Interviewer: The target is a eukaryotic HIT domain-containing protein, with this sequence: MAGDPNEKTIFDKIVSGEMPSHKVYEDERVLAFKDVNPKAPTHILIIPKNKDGLSQLRLAQAPQHVELLGHLMCAIAKIAHEQNLGDYRIVINDGPGAGQSVYHLHAHLLAGRPLGWPPG

The starting design is a 72-residue minibinder: GLKPEEARRLIEEEAKKMSPNKRENLLVARDWLLKKSPSPEEALEKALRFAKGLRKVPGKNIWEYQLKFFSQ

Co-folded model of the target and the binder:
Amino acid sequence: MAGDPNEKTIFDKIVSGEMPSHKVYEDERVLAFKDVNPKAPTHILIIPKNKDGLSQLRLAQAPQHVELLGHLMCAIAKIAHEQNLGDYRIVINDGPGAGQSVYHLHAHLLAGRPLGWPPG
Amino acid sequence: GLKPEEARRLIEEEAKKMSPNKRENLLVARDWLLKKSPSPEEALEKALRFAKGLRKVPGKNIWEYQLKFFSQ
């Protein structure tokens, strides 16, 4: 049940500037902004600016997506450092059973409180 | 006419009546609207309309509400 890789989502409108967002980091490949309904004191979403077919993580292919995904992980680490987050968790949901509701690849960066285990 | 700083102040007063999360969302919308709108009057009017709906929407629905509101 993969989302349509060509379908525009709210995240495309955030990247283009057609929708408001609280941006916290941007470079040529990724954009990071606060979730509008945070589940932790820090709840940041990190997305590729160009979806490149990645409505879901399951669609990732080597070598096509390796550089983008590596860049995304490094950007997350940079944001966590710049924001002095200390301990944090990264979540990528794939599919409705995991709670994915926007079909543009995004990582949740959660911090600022003890995080439970198991995660779900 | 209305000055941009007066529009900002009036929207901020409305935001103070909201929970912290919704306040932040309204203030983000304020800044965006002041950049995009033809006038501070139009930015204020649209921000207050956004605020009215935002107060009523459950937190889990804010993305959907924002999409609907700003997609014309």

Designer: Every structure and binding outcome here is computed, and none is measured.

Interviewer: The first variant is K60N/L67M. The binder's K60 only grazes the target's N37, while L67 rests against the target's I10, K13 and M19. What happens?

Designer: It comes out ahead of the start in the prediction and becomes the current lead. N60 hydrogen-bonds to the target's N37 and K39, and M67 lies against I10 and M19. A short, neutral amide probably suits that polar loop better than lysine, though either mutation could be responsible.

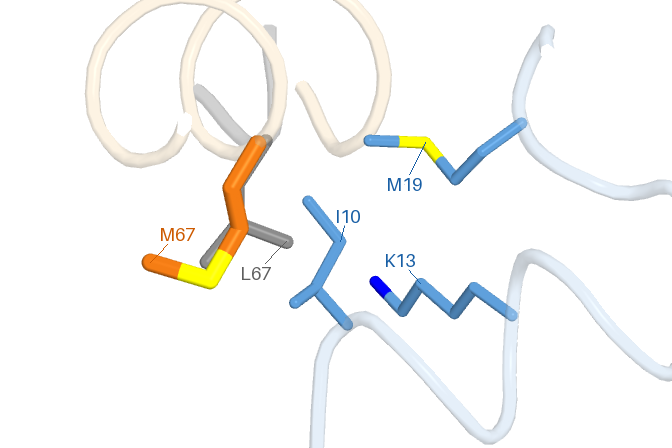
L67M beside the target's I10, K13 and M19, with the old side chain gray, the new one orange and target residues blue. Dashes in these pictures mark polar contacts in a single prediction; only those that persist from model to model count as bonds in the text.

Interviewer: What about V28Y/A29F, in the binder's second helix? V28 sits against the target's P20, S21 and H22, and A29 just brushes P20.

Designer: The calculation strongly disfavors it and cannot place the binder reliably. There may be no room for two aromatic rings so close to the target's loop.

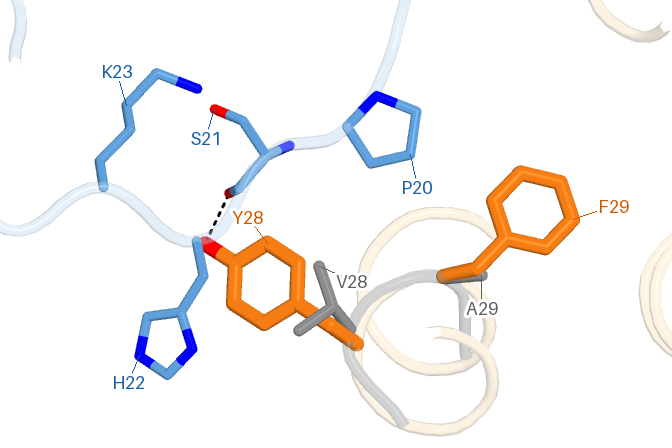
V28Y/A29F with the target's P20, S21, H22 and K23.

Interviewer: Q66M is in the binder's fourth helix, where the glutamine makes only glancing contact with the target's M19, P20 and V36.

Designer: Predicted binding is much stronger, so this is now the current lead. M66 settles against M19 and V36. A flexible, nonpolar side chain likely fits between those greasy residues better than a polar amide, and that seems to outweigh a few contacts lost elsewhere.

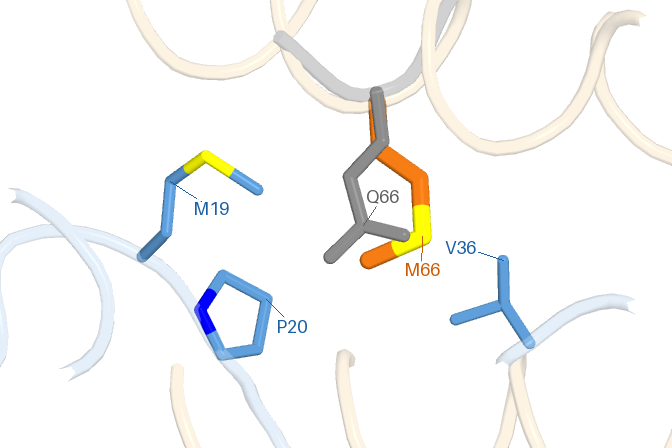
Q66M with the target's M19, P20 and V36.

Interviewer: And V28L/W32Y? In the current lead, V28 touches the target's S21 and H22, and W32 covers its E18, M19 and P20.

Designer: That one comes out behind in the prediction. L28 also reaches P20, and Y32 hydrogen-bonds to the backbone of the target's G17 and E18. But the binder's E24 loses its hydrogen bond to H22 and its salt bridge to K34, and the binder's N21 leaves P38. The larger leucine may be nudging the helix, although its effect isn't isolated.

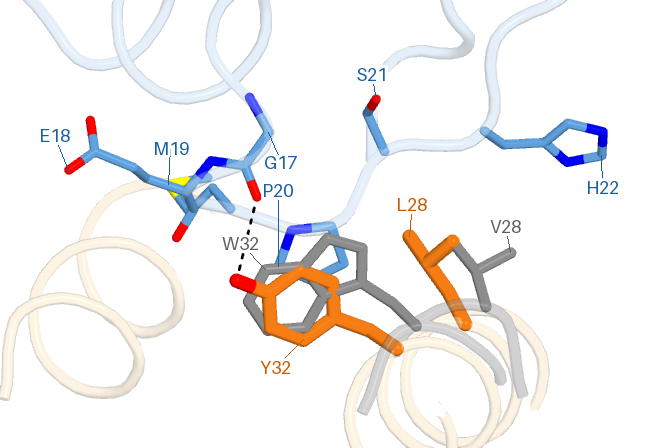
V28L/W32Y with the target's stretch from G17 to H22.

Interviewer: Take N21M/M67Y. The binder's N21 hydrogen-bonds to the backbone of the target's V36 and touches P38, while M67 contacts the target's I10 and K13.

Designer: The calculation favors it, making it the current lead. M21 trades the hydrogen bond for contact along V36, N37 and P38, and Y67 extends to the target's T9. The binder's W32 also regains a hydrogen bond to the G17 backbone. Broader surface coverage may explain the gain, but the credit belongs to the pair.

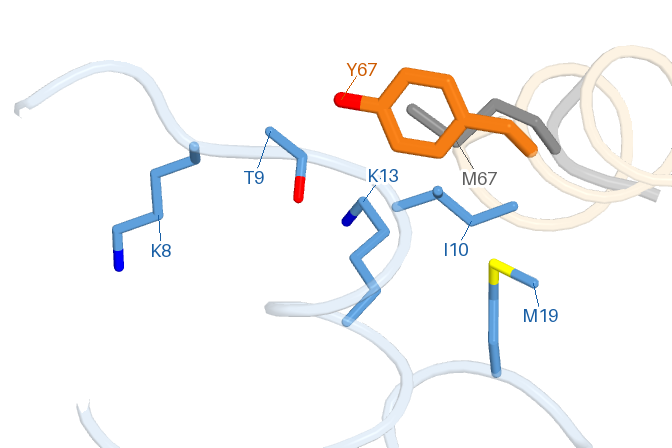
M67Y with the target's K8, T9, I10, K13 and M19.

Interviewer: How does F70A fare? The binder's phenylalanine lies over the target's M19 and P20.

Designer: Predicted binding is weaker. A70 reaches only M19. Other binder residues pick up contacts on this patch, but apparently they cannot replace the ring.

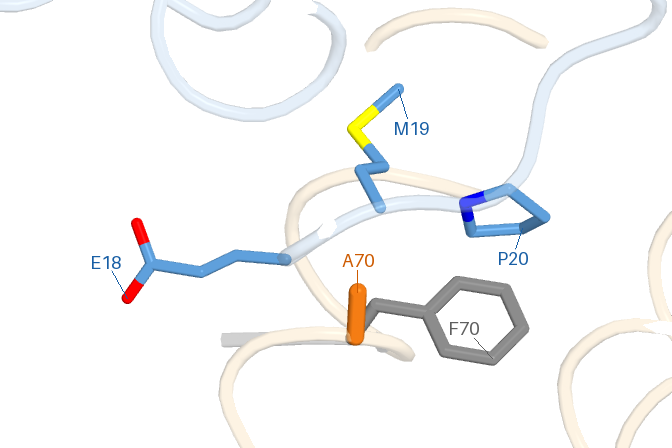
F70A with the target's E18, M19 and P20.

Interviewer: And F70W, with a larger ring over the same M19 and P20?

Designer: It too is disfavored by the calculation. W70 touches both, but the binder loses its hydrogen bonds from W32 to the target's G17 and from N60 to N37. The extra bulk may shift how the binder sits.

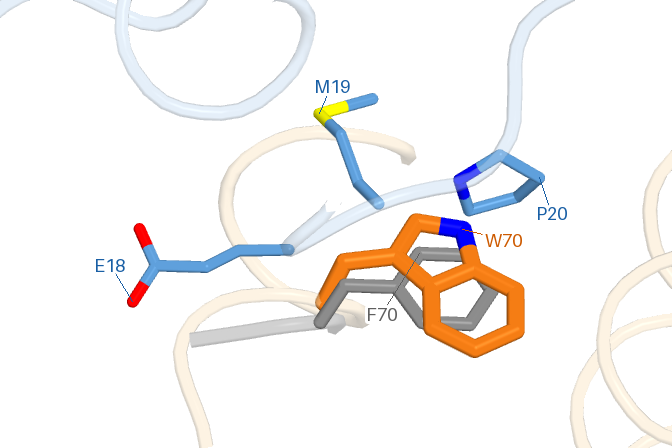
F70W with the target's E18, M19 and P20.

Interviewer: Consider K36P/Y67F. The binder's K36 skims the target's G17, and Y67 lies along the target's T9, I10 and K13.

Designer: It falls far behind in the prediction. F67 keeps the same neighbors and P36 has no lasting contact with the target, so the contacts explain little. Proline lacks a backbone NH and could distort the second helix, but losing the tyrosine hydroxyl may also matter.

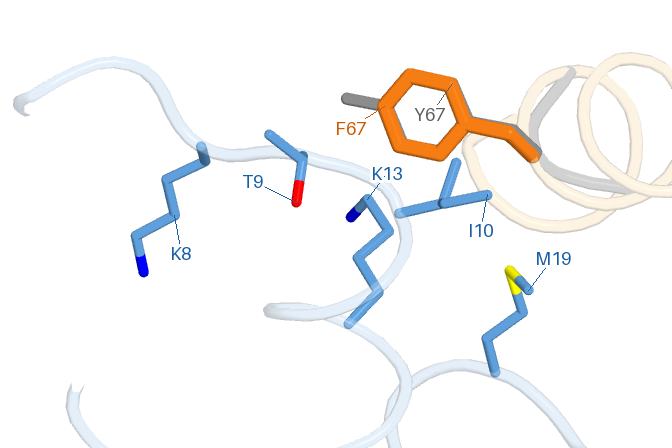
Y67F with the target's K8, T9, I10, K13 and M19.

Interviewer: What of W32Y/W63R? W32 covers the target's E18 to P20 and hydrogen-bonds to the backbone of G17 and M19. W63 nestles among the target's I10, I14, F33, D35, V36 and L45, with a hydrogen bond to D35.

Designer: The calculation disfavors it. Y32 covers the same stretch, with its second backbone bond moving from M19 to E18. R63 forms a salt bridge with D35 but otherwise touches only I10. A charge pair is probably poor compensation for vacating a largely hydrophobic pocket.

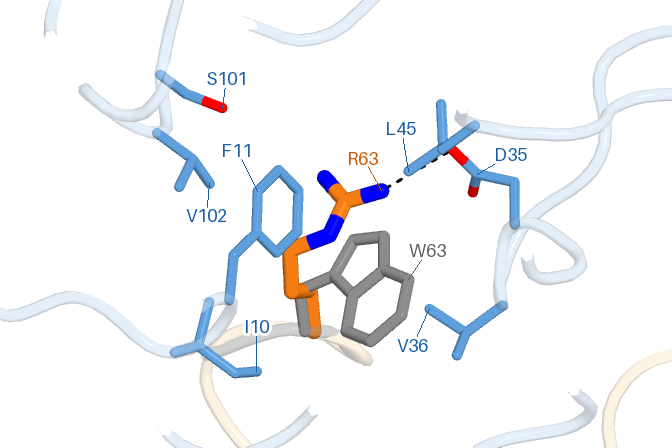
W63R with target residues including I10, D35, V36 and L45.

Interviewer: V28A/Y67F changes the valine against the target's P20, S21 and H22, and the tyrosine along its T9, I10 and K13.

Designer: Predicted binding is much weaker. A28 no longer holds any consistent contact, while F67 keeps the tyrosine's. Alanine looks too short to reach the loop. Still, both variants containing Y67F drop sharply, so the hydroxyl may count too.

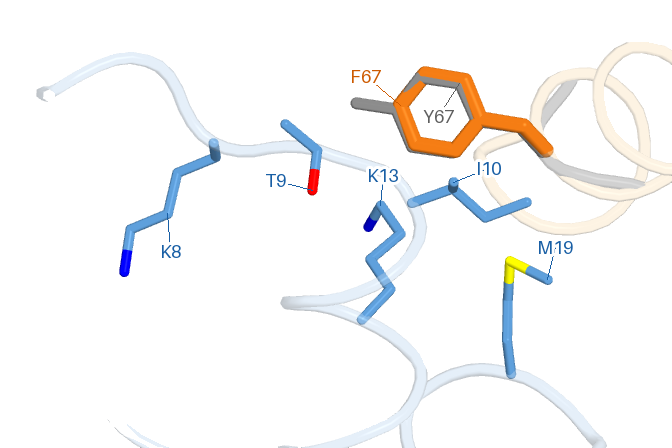
Y67F, from the V28A/Y67F variant, with the target's K8, T9, I10, K13 and M19.

Interviewer: How about W63Y/M66N? W63 fills the target's pocket and hydrogen-bonds to D35, and M66 rests on the target's M19 and V36.

Designer: That is strongly disfavored by the calculation. Y63 touches I10, D35 and V36, but loses I14, F33, L45 and the hydrogen bond. N66 hardly reaches its neighbors. Both mutations strip away nonpolar contact, which plausibly accounts for the drop.

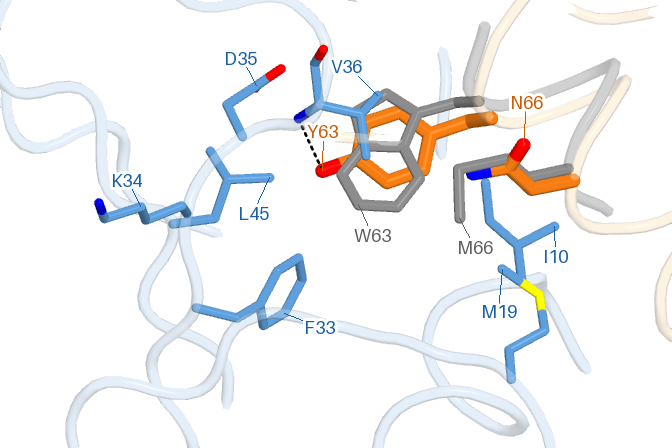
W63Y/M66N with target residues including I10, M19, F33, D35, V36 and L45.

Interviewer: What does A29F do by itself? In the current lead, that alanine touches the target's P20.

Designer: It comes out far behind in the prediction. F29 still meets P20, but the binder's V28 loses it. The ring probably props the helix away from the loop, and it could be enough to explain the V28Y/A29F result.

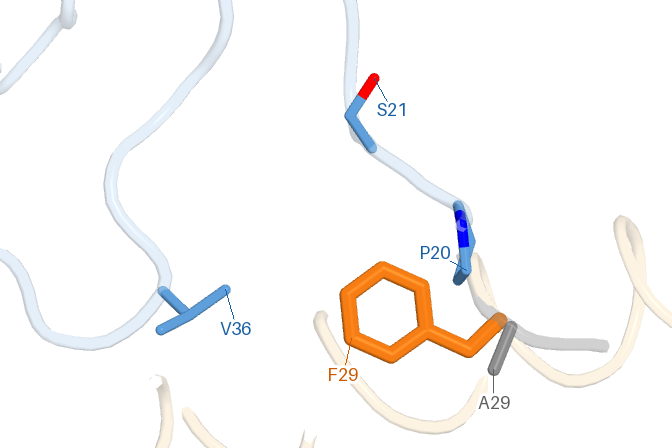
A29F with the target's P20, S21 and V36.

Interviewer: Then W63I/S71D. W63 occupies the pocket around the target's I10, F33 and D35, and the binder's S71 only brushes the target's K13.

Designer: Predicted binding weakens. D71 gains a salt bridge with K13, but I63 reaches only I10 and V36. Isoleucine is nonpolar, yet likely too small for the pocket, and its side chain cannot hydrogen-bond to D35. Whether S71D helps alone is unknown.

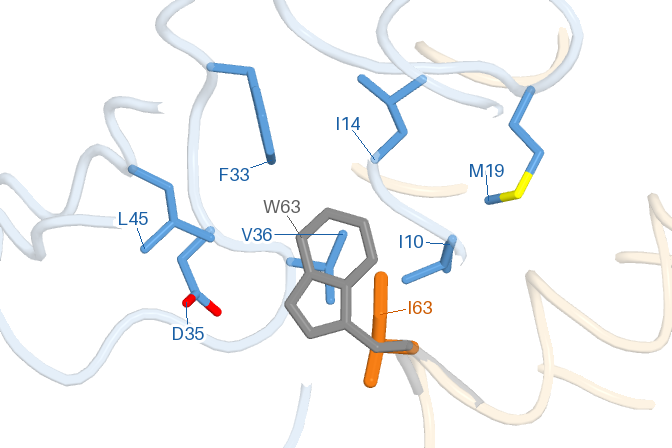
W63I with target residues including I10, I14, F33, D35, V36 and L45.

Interviewer: And A29Q/M66F, where the alanine meets the target's P20 and the methionine its M19 and V36?

Designer: The calculation strongly disfavors it, leaving the binding arrangement uncertain. Crowding at position 29 would fit the other variants there, though a rigid ring at 66 might also fit badly.

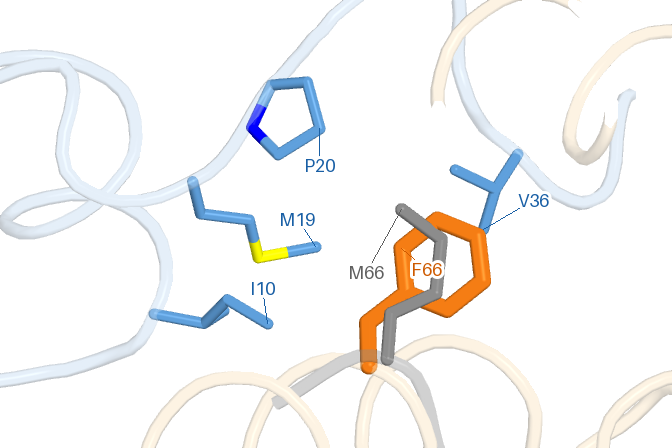
M66F with the target's I10, M19, P20 and V36.

Interviewer: F70N puts an amide in place of the ring over the target's M19 and P20.

Designer: Predicted binding is far weaker. N70 touches only M19, and a hydrogen bond from the binder's S71 to the target's K13 doesn't make up for it. The loss exceeds alanine's, perhaps because a polar group is costly to hold against this nonpolar patch.

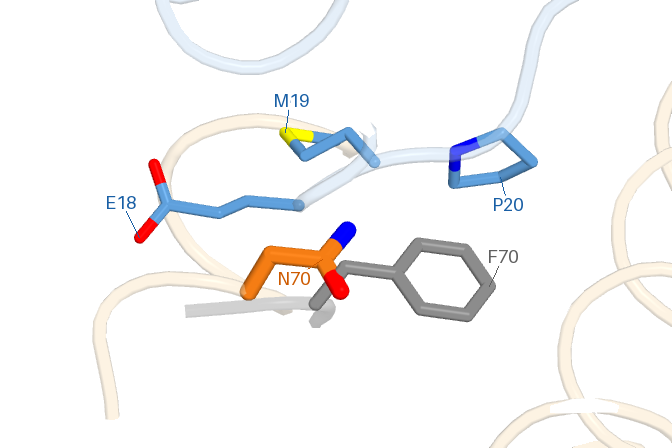
F70N with the target's E18, M19 and P20.

Interviewer: What about W32Y/F70L? Both original rings contact the target's M19 and P20, and W32 also touches E18 and bonds to the backbone of G17 and M19.

Designer: It lands far behind in the prediction. Y32 still covers E18 to P20 but hydrogen-bonds only to the E18 backbone, and L70 touches only P20. Shrinking both side chains may loosen the grip on this loop. Every variant with W32Y trails, though each carries a second mutation.

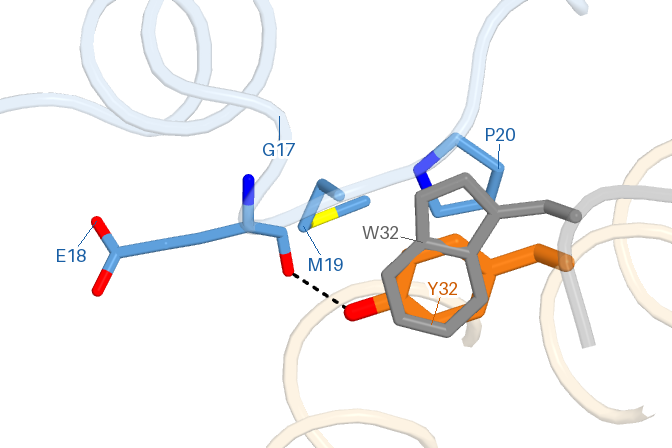
W32Y with the target's G17, E18, M19 and P20.

Interviewer: And Y67V, replacing the tyrosine along the target's T9, I10 and K13?

Designer: The calculation disfavors it. V67 keeps only I10, and the binder's W63 loses the target's L45. Valine seems too short to span this surface.

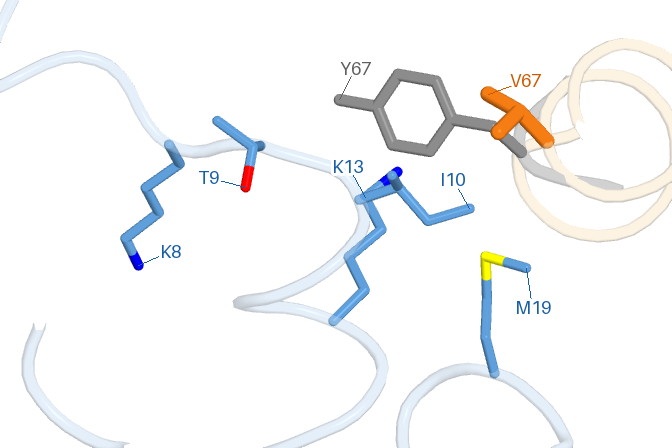
Y67V with the target's K8, T9, I10, K13 and M19.

Interviewer: Which design is best overall?

Designer: The current lead, which carries N21M/K60N/Q66M/L67Y relative to the start. Its predicted binding is much stronger than the starting design's, and its interface is modelled with confidence.

Its sequence is: GLKPEEARRLIEEEAKKMSPMKRENLLVARDWLLKKSPSPEEALEKALRFAKGLRKVPGNNIWEYMYKFFSQ

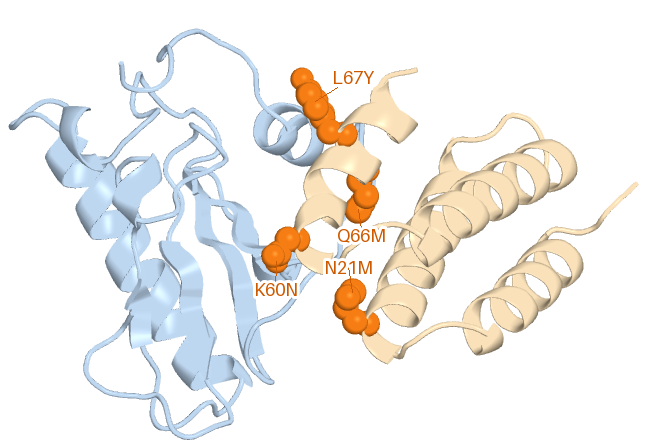
The whole final complex, with the target pale blue, the binder pale orange and side chains that differ from the start as orange spheres.

Interviewer: So what does this target want from a binder?

Designer: The predictions favor well-fitted nonpolar side chains bordered by hydrogen bonds. On the binder's fourth helix, that means W63 filling the target's pocket and bonding to D35, M66 against M19 and V36, Y67 along T9, I10 and K13, and F70 over M19 and P20. On the second helix, it means a mid-sized V28, a small A29 and a broad W32 against the target's loop from G17 to H22.

At the edges, the favored design uses its M21 and N60 on the target's V36 to K39, keeps E24 paired with the target's H22 and K34, and bonds N25 to the V36 backbone. Evidence for binder positions 21, 28, 32, 60 and 63 comes only from paired mutations.

The predictions argue against bulk at binder position 29, polar amides at 66 or 70, a short side chain at 67, and possibly proline within the second helix. They also disfavor giving up the pocket-filling tryptophan, even in variants that gain a salt bridge.